# Editing a nanobody against a response regulator receiver protein

The surface this nanobody covers is a mostly helical patch on a response regulator receiver protein from Desulfovibrionales, where hydrophobic side chains lie among charged ones. All the complexes here are computer models, and every binding outcome is predicted from them rather than measured.

Target: MSQHRQRLFIVEDEERIRHNLLLFFEDYEDELEVRTAATAEEALERLREEQADICLVDMRLPGINGNEFIRIAGEMGYCEHYLLHTGSIDLLDPETLAEIGLTSDDAFIKPCDLHEILHRIRQLRQQSES

Starting nanobody: EVQLVESGGGLVQPGGSLRLSCTASGMLENVKLMGWYRQAPGNQRELAATILSDGITIYADSVKGRFTISRDKNTVYLQMNSLKPEDTAVYYCHLALRVRRRGVNEYWGQGTQVTVSS

Modelled complex:
Amino acid sequence: MSQHRQRLFIVEDEERIRHNLLLFFEDYEDELEVRTAATAEEALERLREEQADICLVDMRLPGINGNEFIRIAGEMGYCEHYLLHTGSIDLLDPETLAEIGLTSDDAFIKPCDLHEILHRIRQLRQQSES
Amino acid sequence: EVQLVESGGGLVQPGGSLRLSCTASGMLENVKLMGWYRQAPGNQRELAATILSDGITIYADSVKGRFTISRDKNTVYLQMNSLKPEDTAVYYCHLALRVRRRGVNEYWGQGTQVTVSS
């Protein structure tokens, strides 16, 4: 039965942005179980204890950056899918995305309509439920 | 069974150098990464450096430019230069390998103390 909530993990260092993401996704708690971390290091610790279905990752993080986080988490199998939520257009070129296994469909430039992220999450769920 | 044997810790003055090594033995199929975490008193264990199976290295920002990770077969090394008091911690060797289709097993050394003090 594919009735379990998708586990969404958000890695975002700016408290205000992290709070806004939490508030938006709380309206969809019947679809999503949401966790957050302020750093990649914290995220890796929490994901080791409990994996996620989707990781929404800020590319600019203090310490380990988003690219590096995705490489480690990907090798460990911590997330099934990765989405980017970033303020930097330069980090979205196709070659950079391909190096971490992503396409432009997985990247969202701040600010964006959070319904676009939700739509992508729902698409990924449908793809895994075929 | 996987075993990790660490060496190289100790007491050094600020600005000094140490080289950690960790040799893995046992059932070592599909190693995904090897590296070091560190834990200072009162803090969470945090990644210091890791080397992936394809040779890519990743460093915590606090050690970039001062630490160098390298791997020779089943031995991983951490060259620590320009050591600071803030680098004082227990350093744990870390290895991750895939045992099953969906599972990744992690292994940890016993830890070795690095103390940077004048």

Residues are numbered sequentially along each chain, not by an antibody scheme. At the start, the binder's CDR2 lies against target E68, R71 and I72, while CDR1 and CDR3 meet at target M76. Each variant is built on the best design so far and compared with it, and edits are always in the binder.

## L52Y/S53Y

In CDR2, L52 rests against target R71, while S53 has no stable contact. The models suggest that L52Y/S53Y may render the binder far less potent. No reliable pose emerges, perhaps because two adjacent aromatic rings crowd the target helix.

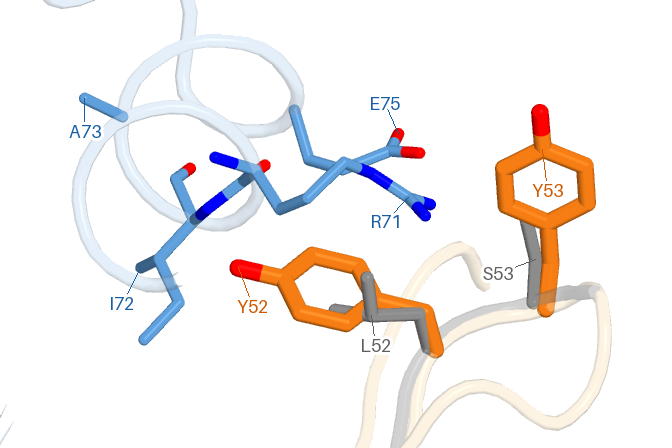
L52Y/S53Y on the earlier pose near target R71, I72 and E75, with old side chains gray, new ones orange and target residues blue. These views use one predicted model apiece and draw its polar contacts as dashes; the text follows the consensus of the predictions, so the two can differ.

## V31I/K32R/I58V

In CDR1, V31 has no lasting contact and K32 touches target E75; I58 in CDR2 covers target E68 and I72. Introducing V31I/K32R/I58V increases predicted affinity, and all three edits carry forward.

R32 adds a salt bridge to target E75, V58 keeps both partners, and I31 remains unengaged. Arginine's broad charged tip suits a carboxylate and plausibly explains the gain, though no variant isolates it.

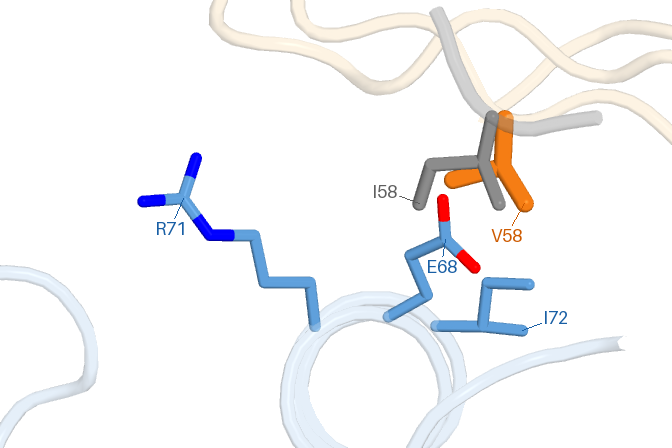
I58V beside target E68, R71 and I72.

## L33V/L52I/V58A

L33 in CDR1 meets target M76, L52 now touches target R71 and E75, and V58 covers target E68 and I72. For L33V/L52I/V58A, the prediction is weaker binding.

V33 keeps its contact and I52 adds target I72, but the shorter A58 loses that residue. The framework gains contacts with target I64 and E41, while binder Y37 and E106 lose their hydrogen bond and salt bridge to target R48. The binder seems to shift, making an unfavorable trade.

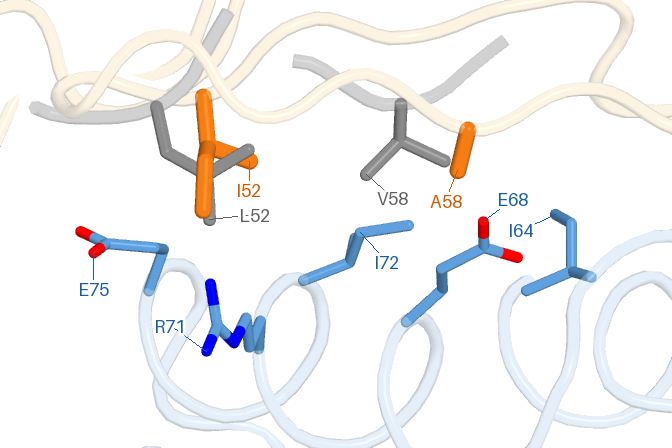
L52I/V58A among target I64, E68, R71, I72 and E75.

## L33G/A96T

L33 and CDR3's A96 both lie against target M76. Here L33G/A96T sharply lowers predicted binding, and the complex has no dependable pose. Glycine removes hydrophobic cover from the methionine, while threonine may be too bulky beside it.

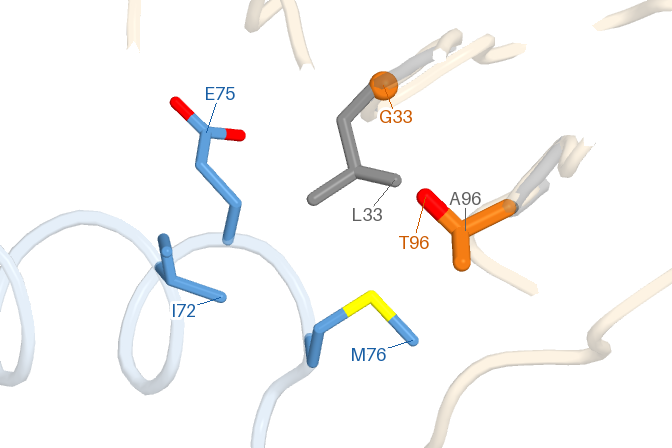
L33G/A96T on the earlier pose, near target I72, E75 and M76.

## R102H/E106D

In CDR3, R102 forms a salt bridge with target E80; E106 forms another with target R48 and also touches target M76. With R102H/E106D, the binder is expected to hold the target more loosely.

H102 finds no regular partner, D106 only grazes target R48 and M76, and binder Y37 loses its hydrogen bond to target R48. Aspartate keeps the charge but is one carbon shorter, so reach probably matters, although the lost bridge at 102 could contribute too.

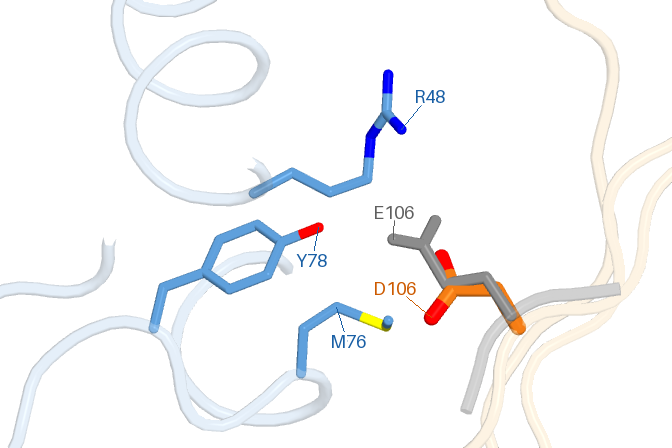
E106D beside target R48, M76 and Y78.

## S53G/D54T/E106I

S53 brushes target E75, its CDR2 neighbor D54 has no consistent contact in this design, and E106 bridges to target R48. Modeling places S53G/D54T/E106I far below the best design so far, with no trustworthy pose. Isoleucine cannot form that salt bridge, and glycine may also loosen CDR2.

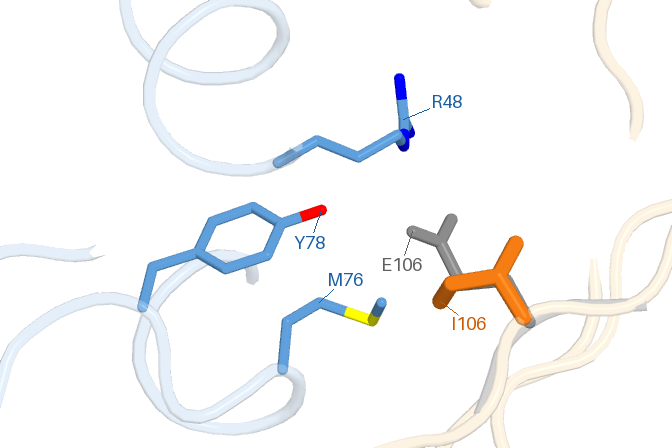
E106I on the earlier pose, near target R48, M76 and Y78.

## T50I/E106M

T50 in CDR2 sits against target I72, and E106 spans target R48 and M76. T50I/E106M may leave the binder much less potent, according to the prediction, and its placement is uncertain. Methionine offers length without the charge that complements target R48, while isoleucine could overfill the space at 50.

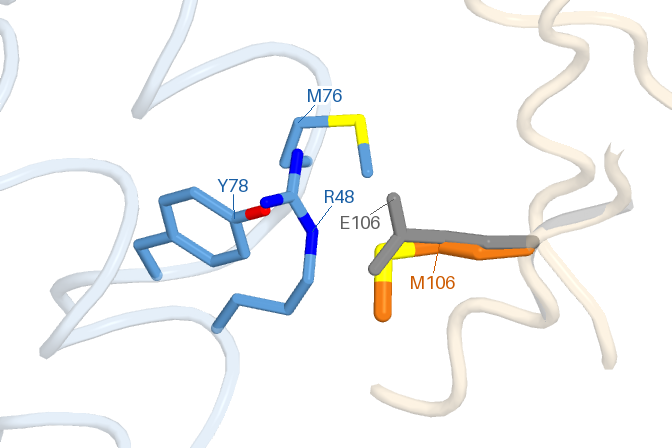
E106M on the earlier pose, near target R48, M76 and Y78.

## R102Y/V104G

R102 pairs with target E80, and V104, also in CDR3, leans on target M76. Introducing R102Y/V104G greatly decreases computed affinity and leaves the pose unresolved. Losing both a positive charge and a hydrophobic side chain may unsettle the loop.

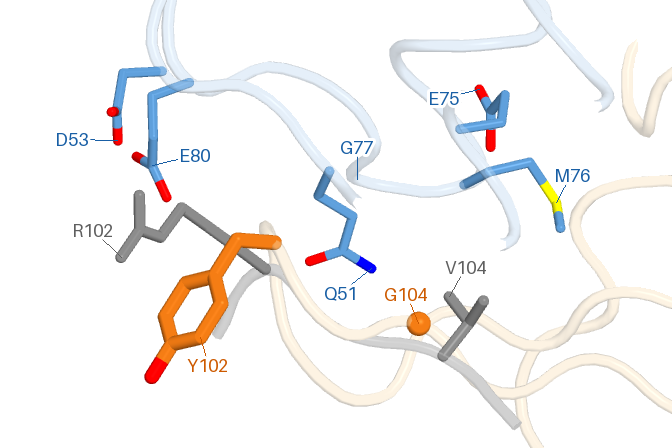
R102Y/V104G near target E75, M76, G77 and E80.

## I56F/N105D

I56 in CDR2 only skims target R71, and N105 in CDR3 has no steady partner. The predicted verdict on I56F/N105D is improved binding, so both edits are kept.

F56 lies against target E68 and R71, whereas D105 stays out of regular contact. A flat ring can cover the carbon stretches of long charged side chains, making F56 the likelier contributor, though an indirect effect of D105 remains possible.

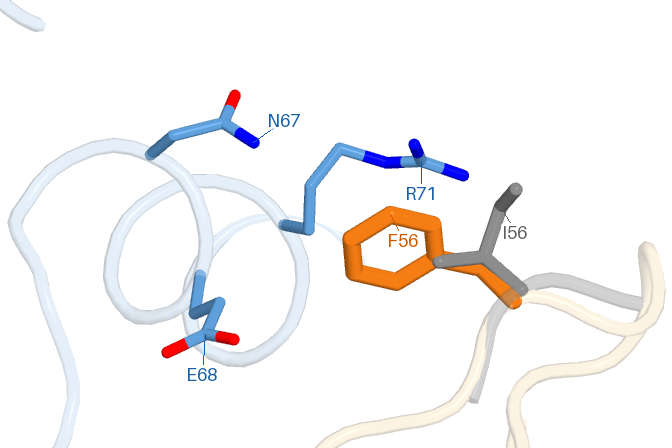
I56F beside target N67, E68 and R71.

## L33D/R102K

L33 covers target M76, and R102 bridges to target E80. Here L33D/R102K lowers modeled binding steeply, and no convincing pose is found. Lysine preserves the charge at 102, so suspicion falls mainly on placing a carboxylate against the hydrophobic methionine.

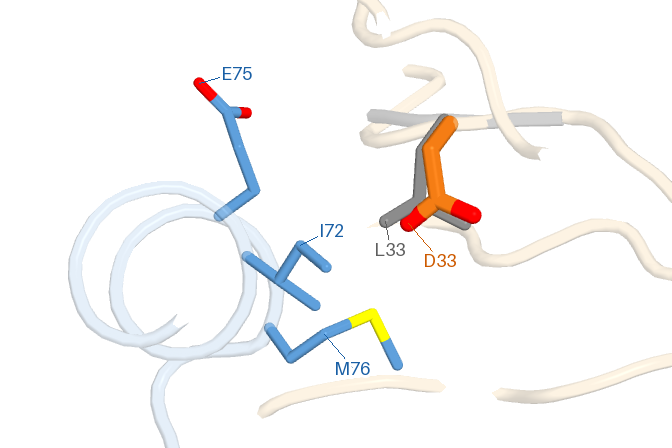
L33D on the earlier pose, near target I72, E75 and M76.

## L33H/S53P/F56Y

L33 touches target M76, S53 lightly meets target E75, and F56 covers target E68 and R71. With L33H/S53P/F56Y, the binder is predicted to bind far more loosely, without a settled pose. Histidine brings polarity to a hydrophobic contact, and proline may distort CDR2. Tyrosine's share cannot be separated out.

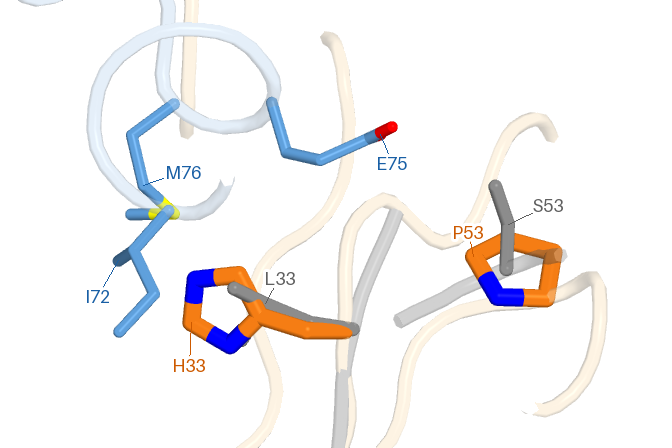
L33H/S53P on the earlier pose, near target I72, E75 and M76.

## L52I/E106Y

L52 contacts target R71 and E75, while E106 holds target R48 and touches target M76. Computed binding puts L52I/E106Y far beneath the best design so far, and the pose is unreliable. An earlier variant with I52 still docked, which points toward tyrosine's bulk and missing charge as the larger problem.

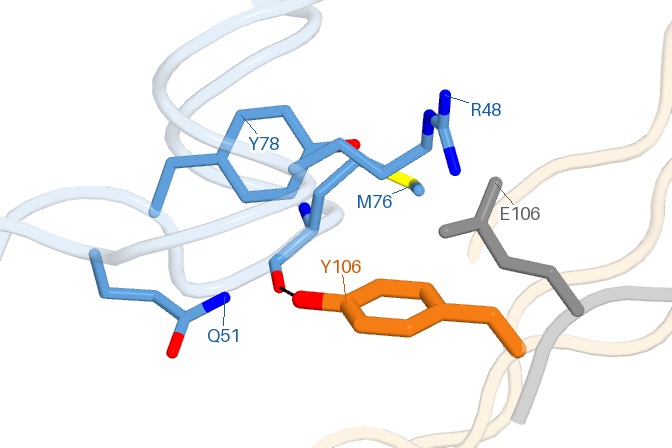
E106Y near target R48, Q51, M76 and Y78.

## R32K/L52D/F56W

R32 bridges to target E75, L52 touches target R71 and E75, and F56 rests on target E68 and R71. R32K/L52D/F56W may make the binder far less potent, as modeled, and no clear pose results. Aspartate replaces hydrophobic packing with a negative charge near target E75, a possible clash. Reverting to lysine or enlarging the ring could add to the loss.

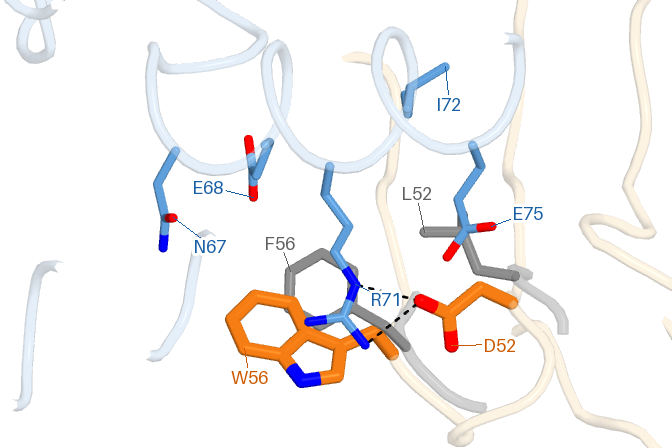
L52D/F56W among target N67, E68, R71, I72 and E75.

## D54R/A96G

In the current design, D54 forms a salt bridge with target R71, and A96 touches target M76. Introducing D54R/A96G increases predicted affinity, and both edits carry forward.

R54 has no persistent contact, and G96 only grazes target M76. Elsewhere, binder S53 gains a hydrogen bond to target E75, and binder E106 gains one to target Y78. The edited residues' own contacts do not explain the gain; a small resettling of the loops might.

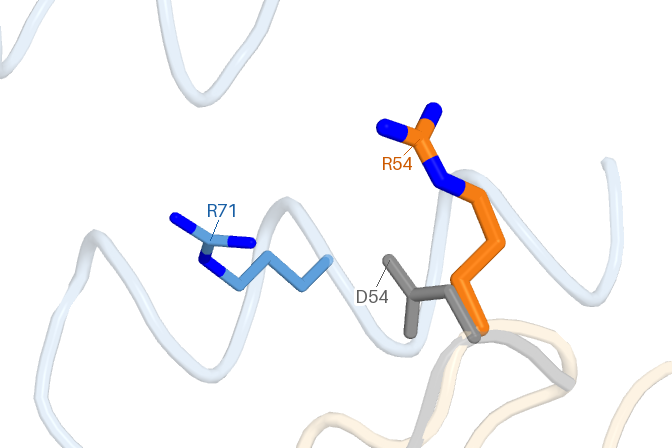
D54R near target R71.

## L52R/F56Y

L52 now lies across target R71, I72 and E75, with F56 on target E68 and R71. For L52R/F56Y, the prediction is greatly weakened binding, with no credible pose. Arginine would put a positive charge beside target R71 and disturb hydrophobic packing, though tyrosine's hydroxyl may also interfere.

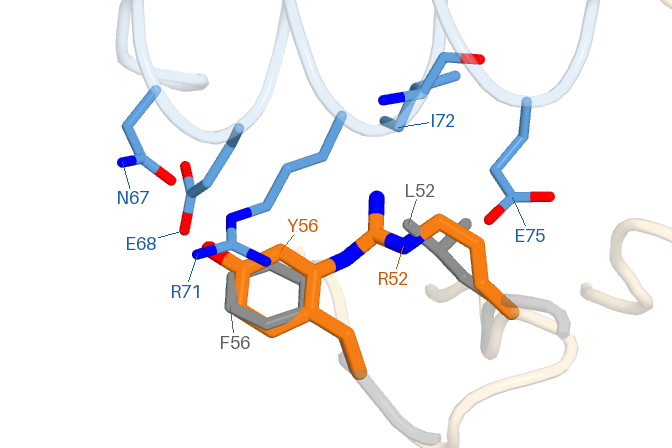
L52R/F56Y on the earlier pose, near target N67, E68, R71, I72 and E75.

## The best design

The best design carries V31I/K32R/D54R/I56F/I58V/A96G/N105D. It is predicted to bind far better than the starting nanobody, and its interface is modeled with confidence.

Final nanobody: EVQLVESGGGLVQPGGSLRLSCTASGMLENIRLMGWYRQAPGNQRELAATILSRGFTVYADSVKGRFTISRDKNTVYLQMNSLKPEDTAVYYCHLGLRVRRRGVDEYWGQGTQVTVSS

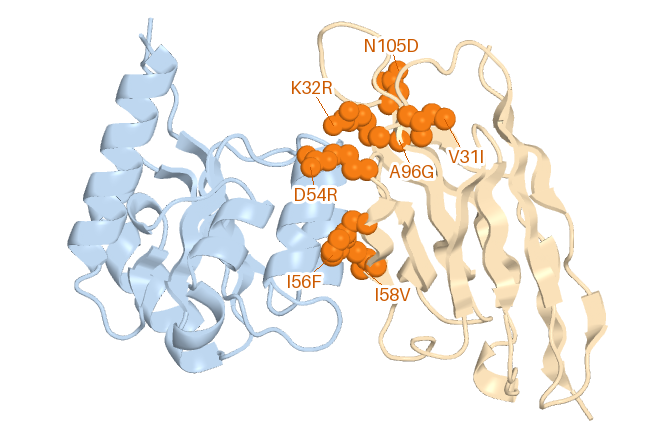
The whole final complex, with the target pale blue, the binder pale orange and side chains changed from the start as orange spheres.

## What this target wants

The predictions favor nonpolar cover over the exposed target helix. Binder L33 and V104 cover target M76; binder T50, L52 and V58 surround target I72; and the ring of binder F56 lies on target E68 and R71.

Around this core, they favor polar partners with enough reach. Binder R32 and S53 engage target E75, while binder E106 pairs with target R48 and hydrogen-bonds to target Y78, with framework Y37 and W108 also holding that arginine. The salt bridge from binder D54 appears dispensable, and small residues seem to suit position 96.

The models discourage shrinking L33 or making it polar, putting charge or an aromatic ring at 52, and shortening or neutralizing E106. Every variant replacing R102 also fares worse, although that residue is not among the final contacts. Because edits always come in groups, these preferences are inferences from recurring patterns rather than isolated effects.